# Mutating a nanobody against a SigE family sigma factor

The target was a SigE family RNA polymerase sigma factor from Nocardioides, possibly a single domain of it.

Target sequence: MTRRDERLFVEFVAAHQERLRRAAFLITGDWASADDVTQEALVRLYVAMPRLGDLDSPMAYARRTVVNVAIDAARKRGTRERYEAREPVPPPSPDVAGAYAERTVVVAALEALAPRQRAVVVLRYFEDLSVEQTAQVMGCSPGTVKSQTARGLDTLRHALVEAGWHHEVELEVSE

Starting nanobody, numbered sequentially along the chain: QVQLVESGGGLVQPGRSLRLSCAASGYTSSLWGMAWYRQAPGKQRELVASITGRLGTYYADSVKGRFTISRDNGKNTVYLQMNSLKPEDTAVYYCNVDFGRYWGQGTQVTVSS

Predicted starting complex, target first:
């Protein structure tokens, strides 16, 4: 890693770390996991940055890494089929970092989606990526992105309505 | 580092209005995952209103039609307009952003004759 590459990495982290952490949070469902995923992605970027080609940007690399690591983290959490063992949301804490106590209705609703489908919805609607950009991040066809977005939004809407949300989700299933 | 400061609370008579403000500093991006909670003495904290952009807006049934959550991304500020206040709205009101990652210190709202 050259001195120039290290400076560019530091500038990248300063500019983009929070956006990466936010995406990781919505996929994993908690801030502790999101911090771990983001740290892993930034470490991998640091190692990869001198070898990135003209076609790969640091942000594209980091976002793909965050998504892949976050999906894997979410899958490991769910492989034990712990739906019956899950407890209700714990009581909110009035204190400092109530990360677990502050599982919002939206976060709980996103957990109704399978991890890859959740990632597609997160990229499309929270990160405002296009269908094409999302397809590149997910490593799948634009058609797959469109179908998973439609199914994911339908699941998300039903979960929000059950929780008492009155919402007007603008579904842009095209483009 | 992110800091949230609520303001606009106070003592008002029933039927009056208040507007709470929550100013975020230390943000490098636009506000995200915003909500207002409240906690009355001896009660659990409850979600009052939240705004998640394209997913829409939530209001607790007890405040629906009376309260409006809004944001000003240019000022990194979240608002809660509270109309037709009732004694049961008396509580400490807390703002949060990033889906509960950052919390303000709270501002007291007291509605009393």
């Amino acid at each position: 890693m050259t001195r120039r590459d290290e400076r560019l990495f530091v500038e990248f982290v300063a500019a983009h770390q929070e956006r990466l952490r936010r995406a990781a949070f919505l996929i994993t469902g908690d801030w502790a996991s999101a911090d771990d995923v983001t740290q892993e992605a930034l470490v991998r970027l640091y190692v990869a940055m001198p070898r990135l080609g003209d076609l790969d940007s640091p942000m594209a690399y980091a976002r793909r890494t965050v998504v892949n690591v976050a999906i894997d983290a979410a899958r490991k959490r769910g492989t034990r089929e712990r739906y019956e063992a899950r407890e209700p949301v714990p009581p909110p804490s009035p204190d400092v970092a109530g990360a677990y106590a502050e599982r919002t209705v939206v976060v709980a609703a996103l957990e109704a989606l399978a991890p890859r489908q959740r990632a597609v919805v997160v990229l499309r609607y929270f990160e405002d990526l296009s269908v094409e950009q999302t397809a590149q991040v997910m490593g799948c066809s634009p058609g797959t992105v469109k179908s998973q977005t439609a199914r994911g939004l339908d699941t998300l809407r039903h979960a929000l309505v059950e929780a008492g949300w009155h919402h007007e989700v603008e579904l842009e299933v095209s483009e | 580092q992110v800091q949230l400061v609520e303001s606009g609370g106070g003592l008002v008579q029933p039927g009056r209005s208040l507007r709470l403000s929550c100013a975020a500093s230390g943000y490098t991006s636009s506000l995200w995952g915003m909500a207002w909670y409240r906690q009355a003495p001896g009660k659990q904290r409850e979600l009052v209103a939240s705004i998640t952009g394209r997913l829409g807006t939530y209001y607790a049934d007890s405040v629906k039609g009376r309260f409006t959550i809004s944001r000003d991304n240019g000022k990194n500020t979240v608002y809660l307009q509270m109309n037709s206040l009732k004694p049961e709205d008396t509580a400490v009101y807390y703002c949060n952003v990033d889906f509960g990652r950052y919390w303000g210190q709270g501002t007291q709202v007291t509605v009393s004759s």

All structures and binding changes described here were predicted by computer, and none was measured experimentally.

## 1. T52F and Y58R

Together, these CDR2 mutations were computed to be favorable, and the variant became the baseline. The binder's Thr52 had only grazed the target, whereas Phe52 lay against target Val106, Phe126 and Leu160, a hydrophobic patch suited to an aromatic ring. Arg58 kept the tyrosine's contacts with target Gly164 and Trp165 and added a salt bridge to target Glu102. The pose also shifted, so neither mutation could be credited alone.

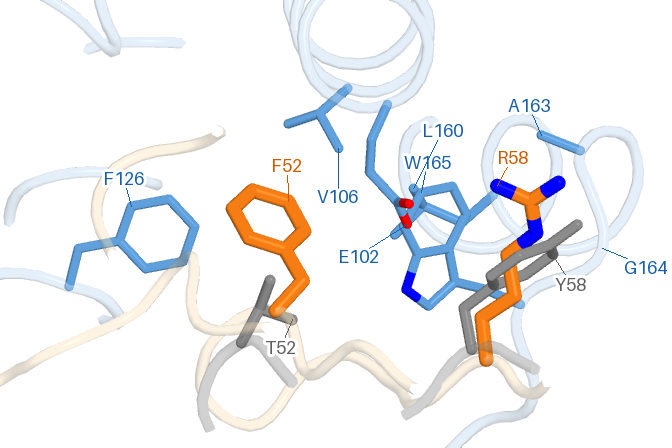
T52F and Y58R with target Glu102, Val106, Phe126, Leu160 and Trp165, showing old side chains in gray, new ones in orange and target residues in blue. Here and below, any dashes link polar atoms that lie close in one sampled model; the text follows the consensus of the predictions, so the two can differ.

## 2. R54M and D98Y

This variant was expected to be a far weaker binder. In the baseline, Arg54 in CDR2 formed a salt bridge with target Asp128, and Asp98 in CDR3 formed one with target Arg22. Neither replacement carries a charge, so neither bridge could survive. The model could not place the variant reliably, leaving each mutation's share of the loss unclear.

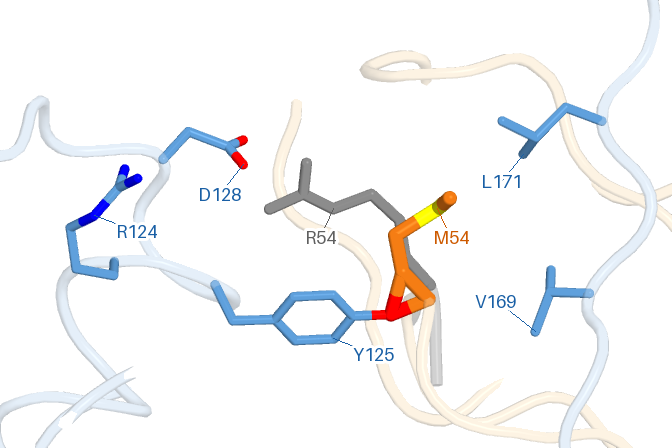
R54M with target Arg124, Tyr125 and Asp128.

## 3. F52N and R54H

The pair was computed to be strongly unfavorable. The binder's small, polar Asn52 gave up the hydrophobic patch and only brushed target Glu102. His54 stayed against target Tyr125, with a hydrogen bond to target Asp128 replacing the salt bridge. Losing the ring at 52 was a plausible cause, although the two mutations were not separated.

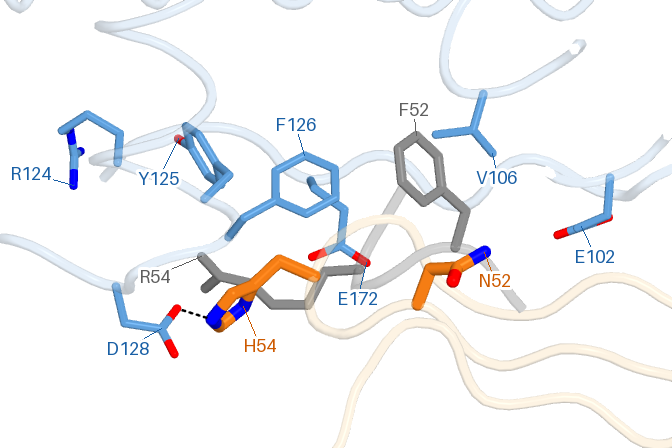
F52N and R54H with target Glu102, Val106, Tyr125, Phe126 and Asp128.

## 4. I51V and F52G

A weaker binder was expected from these neighboring CDR2 mutations. The binder's Ile51 had made no steady contact, and Val51 only skimmed target Trp165. Gly52 had no side chain to offer target Val106, Phe126 and Leu160, and the binder's Trp32 lost its own contact with that phenylalanine. The vacated patch probably explained the decline.

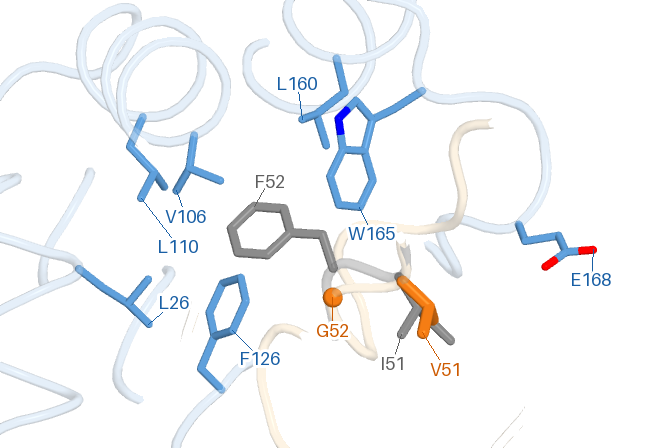
I51V and F52G with target Val106, Phe126, Leu160 and Trp165.

## 5. T57I

This CDR2 mutation was computed to be roughly neutral and was not kept. Like the threonine, the binder's Ile57 formed a backbone-to-backbone hydrogen bond with target His166, an interaction that needs no particular side chain. Its added contact with target Val169 brought no evident benefit.

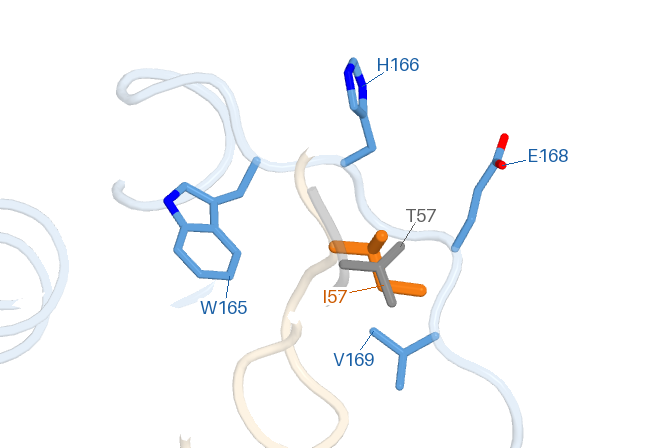
T57I with target His166, Glu168 and Val169.

## 6. W32Y and R58N

The combination was computed to be unfavorable. In CDR1, Tyr32 kept the tryptophan's contacts with target Arg22 and Phe126 and hydrogen-bonded to the latter's backbone, but no longer reached target Leu26. In CDR2, the shorter, neutral Asn58 still touched target Trp165 but lost the salt bridge to target Glu102. The binder's Ser50 lost its hydrogen bond to that glutamate too. Either mutation could have been responsible.

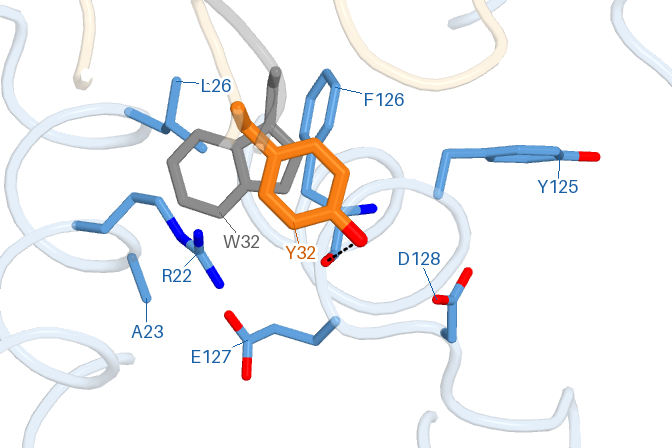
W32Y with target Arg22, Leu26 and Phe126.

## 7. R101W

With tryptophan at this CDR3 position, the nanobody was expected to be a weaker binder. Both side chains rested on target Trp31, and the mutation removed a potentially repulsive approach to target Arg21. The binder's Asp98 did lose contact with target Trp31, but the contacts otherwise explained little. Arginine may have suited the nearby acidic target residues Glu18 and Asp35, with which it had formed salt bridges in the starting model.

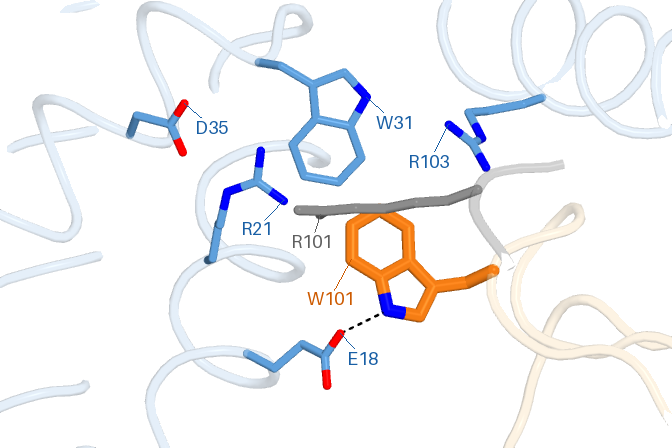
R101W with target Glu18, Arg21, Trp31 and Asp35.

## 8. D98L

On its own, this CDR3 mutation was computed to be highly unfavorable. The binder's Asp98 had paired with target Arg22 and lain against target Trp31, while sitting close to the like-charged target Glu18. Leucine is similar in size but cannot form a salt bridge, and no dependable docking emerged. Together with variant 2, this suggested that the carboxylate was worth more than any repulsion it caused.

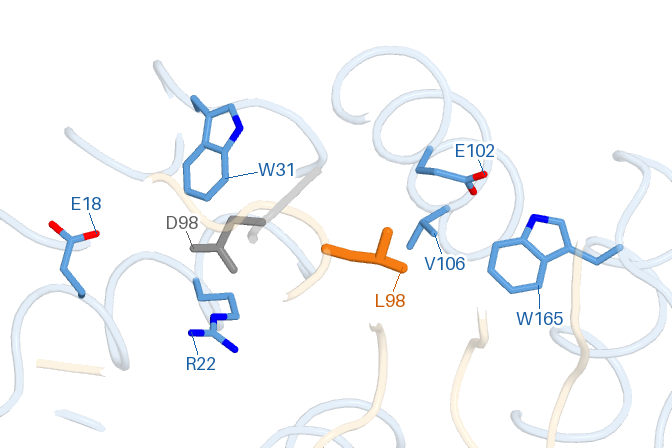
D98L with target Glu18, Arg22 and Trp31.

## 9. G53S

This CDR2 variant was expected to be a stronger binder and became the new baseline. The binder's Gly53 had no lasting contact with the target, whereas Ser53 settled against target Phe126, beside the binder's Phe52. A small side chain apparently filled spare room there, and replacing glycine may also have steadied the loop.

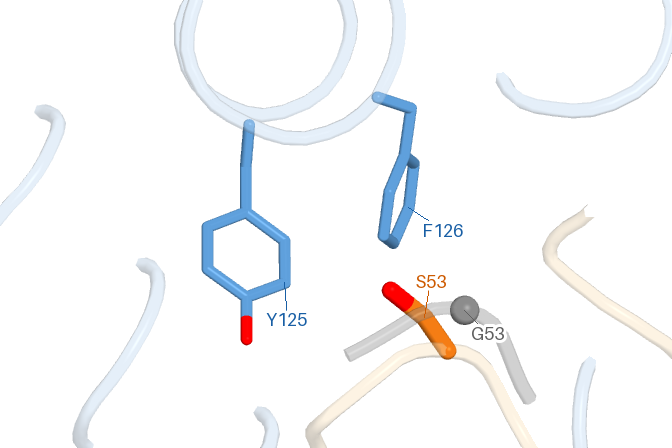
G53S with target Tyr125 and Phe126.

## 10. R101L

Leucine at this CDR3 position was computed to be unfavorable. Like the arginine, it lay against target Trp31, and it avoided the like charge of target Arg21, so the contacts did not account for the loss. With both hydrophobic replacements faring worse, a preference for positive charge near target Glu18 and Asp35 remained a reasonable guess.

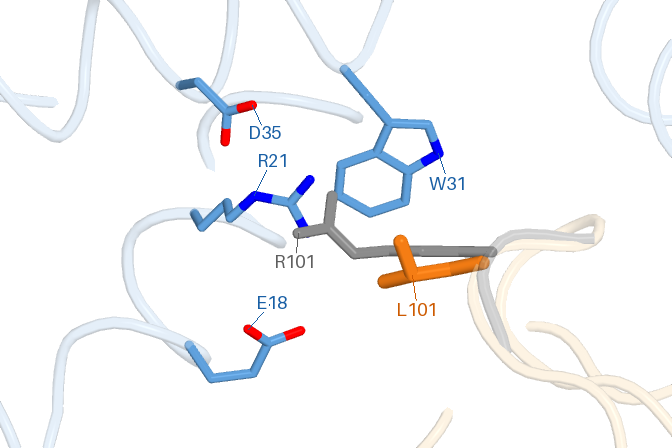
R101L with target Glu18, Arg21, Trp31 and Asp35.

## 11. F99L and G100L

A much weaker binder was expected from this CDR3 pair. The binder's Phe99 had rested along a target helix at Glu102, Arg103 and Val106, while its Gly100 just reached target Ala99. The variant could not be positioned with confidence. Leucine may have covered too little of the helix at 99, or crowded the loop and restricted its backbone at 100.

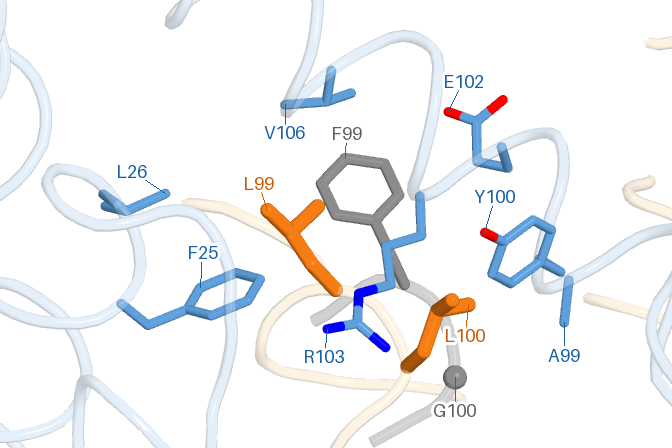
F99L and G100L with target Ala99, Glu102, Arg103 and Val106.

## 12. F52I

This single CDR2 mutation was computed to be unfavorable. The binder's Ile52 retained target Phe126 and Trp165 but lost target Val106 and Leu160. The binder's Ser53 also came away from target Phe126, and its Trp32 from target Phe25 and Trp31. Hydrophobicity alone therefore seemed insufficient: the patch appeared to need the reach of the ring, consistent with the threonine, asparagine and glycine designs.

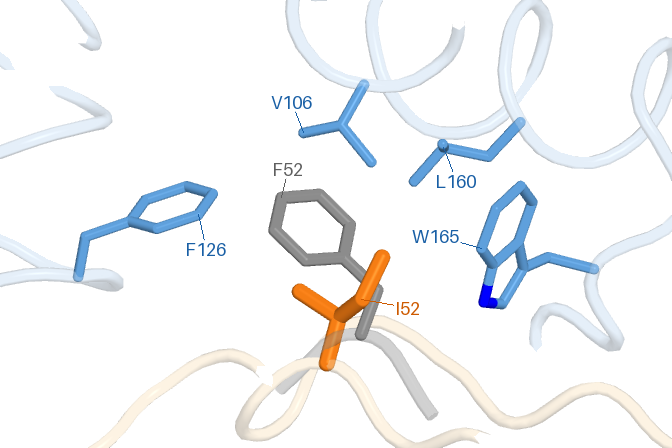
F52I with target Val106, Phe126, Leu160 and Trp165.

## 13. L55F and G100L

These mutations were computed to be very unfavorable. Leu55 in CDR2 had nestled among target Tyr125, Phe126, Leu156, Arg157 and Leu160, where a phenylalanine might have been too bulky. The variant had no trustworthy pose in which to check this. Because G100L in CDR3 also appeared in variant 11, that mutation alone could have explained both results.

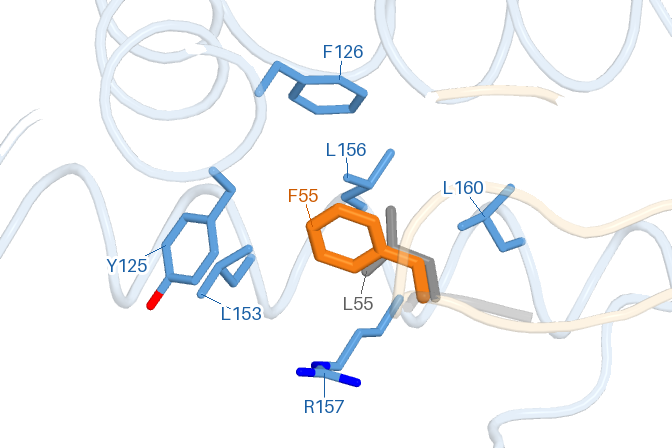
L55F with target Tyr125, Phe126, Leu156, Arg157 and Leu160.

## 14. W32F and R54D

The variant was expected to be a stronger binder and took over as the baseline. Phe32 in CDR1 preserved all the tryptophan's contacts, with target Arg22, Phe25, Leu26, Trp31 and Phe126, and the binder's Phe99 gained a contact with target Phe25. In CDR2, Arg54 had by now been merely leaning on target Tyr125, and Asp54 formed a hydrogen bond with it instead. Either the smaller ring or the new bond could have helped. The tolerated charge reversal also suggested that the earlier salt bridge to target Asp128 was dispensable.

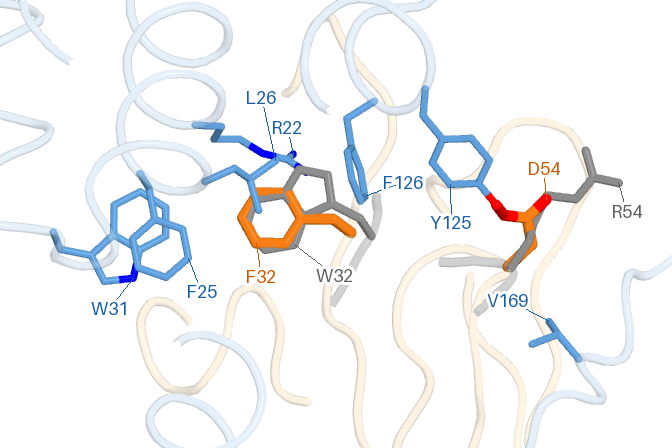
W32F and R54D with target Arg22, Phe25, Leu26, Trp31, Tyr125 and Phe126.

## 15. R58Y and F99W

This pair was computed to be sharply unfavorable. Returning to Tyr58 in CDR2 removed the salt bridge to target Glu102. In CDR3, the larger Trp99 left target Glu102 and Arg103 for target Leu26, Thr104 and Val107, hydrogen-bonding to the threonine. The binder's Phe32 meanwhile lost target Phe25 and Trp31. The lost bridge, the displaced packing or both may have outweighed the new contacts.

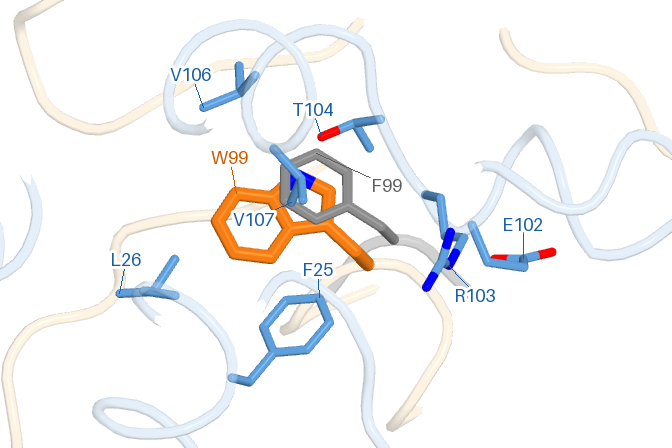
F99W with target Phe25, Leu26, Glu102, Arg103, Thr104, Val106 and Val107.

## 16. S50K and G56M

With both CDR2 mutations, the nanobody was expected to be a far weaker binder. Its Ser50 had hydrogen-bonded to target Glu102, and its Gly56 had skirted the target loop at Trp165, His166, His167 and Val169. Lysine might in principle pair with the glutamate, but the model found no convincing arrangement. One or both long side chains may simply have lacked room.

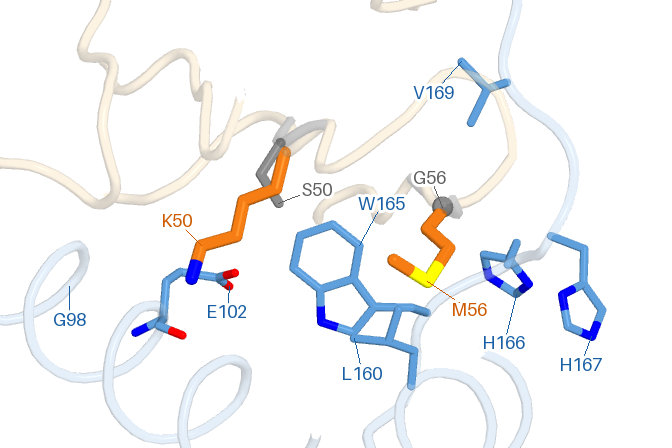
S50K and G56M, laid onto the baseline's pose, with target Glu102, Trp165, His166, His167 and Val169.

## The resulting design

The best design overall was variant 14, which carried W32F, T52F, G53S, R54D and Y58R. It was expected to be a much stronger binder than the starting nanobody, although its predicted interface was only moderately confident.

Final sequence: QVQLVESGGGLVQPGRSLRLSCAASGYTSSLFGMAWYRQAPGKQRELVASIFSDLGTRYADSVKGRFTISRDNGKNTVYLQMNSLKPEDTAVYYCNVDFGRYWGQGTQVTVSS

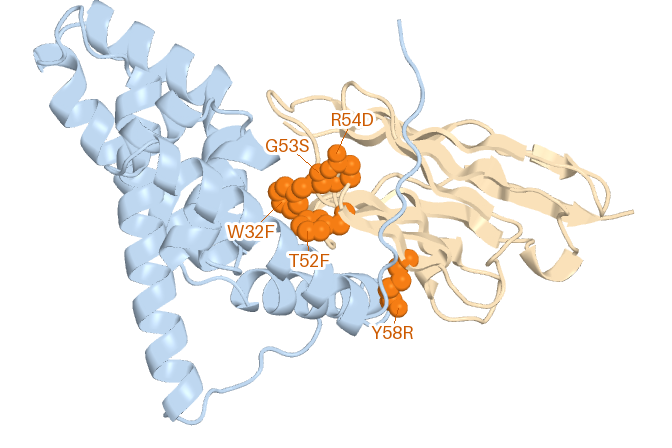
The whole final complex, with the target in pale blue, the binder in pale orange and the side chains that differ from the start as orange spheres.

## What the target wants from a binder

The predictions favored a hydrophobic core around target Phe126. The clearest preference was for phenylalanine at binder position 52, spanning target Val106, Phe126, Leu160 and Trp165, with a small serine beside it at 53. The binder's Phe32, Leu55 and Phe99 completed this packing, though none was tested alone.

Around the core, the predictions favored matched polar side chains. The binder's Asp98, facing target Arg22, and Arg101, near target Glu18 and Asp35, both had support from single mutations. Its Arg58 and Ser50 engaged target Glu102, and its Asp54 engaged target Tyr125, but the evidence for these came from paired mutations. Binder position 57 bonded to target His166 through its backbone and accepted either threonine or isoleucine.

The predictions argued against shrinking binder residue 52 or making 98 or 101 hydrophobic. More tentatively, they disfavored removing the charge at 58, replacing the phenylalanine at 99, and adding bulk at 50, 55, 56 or 100.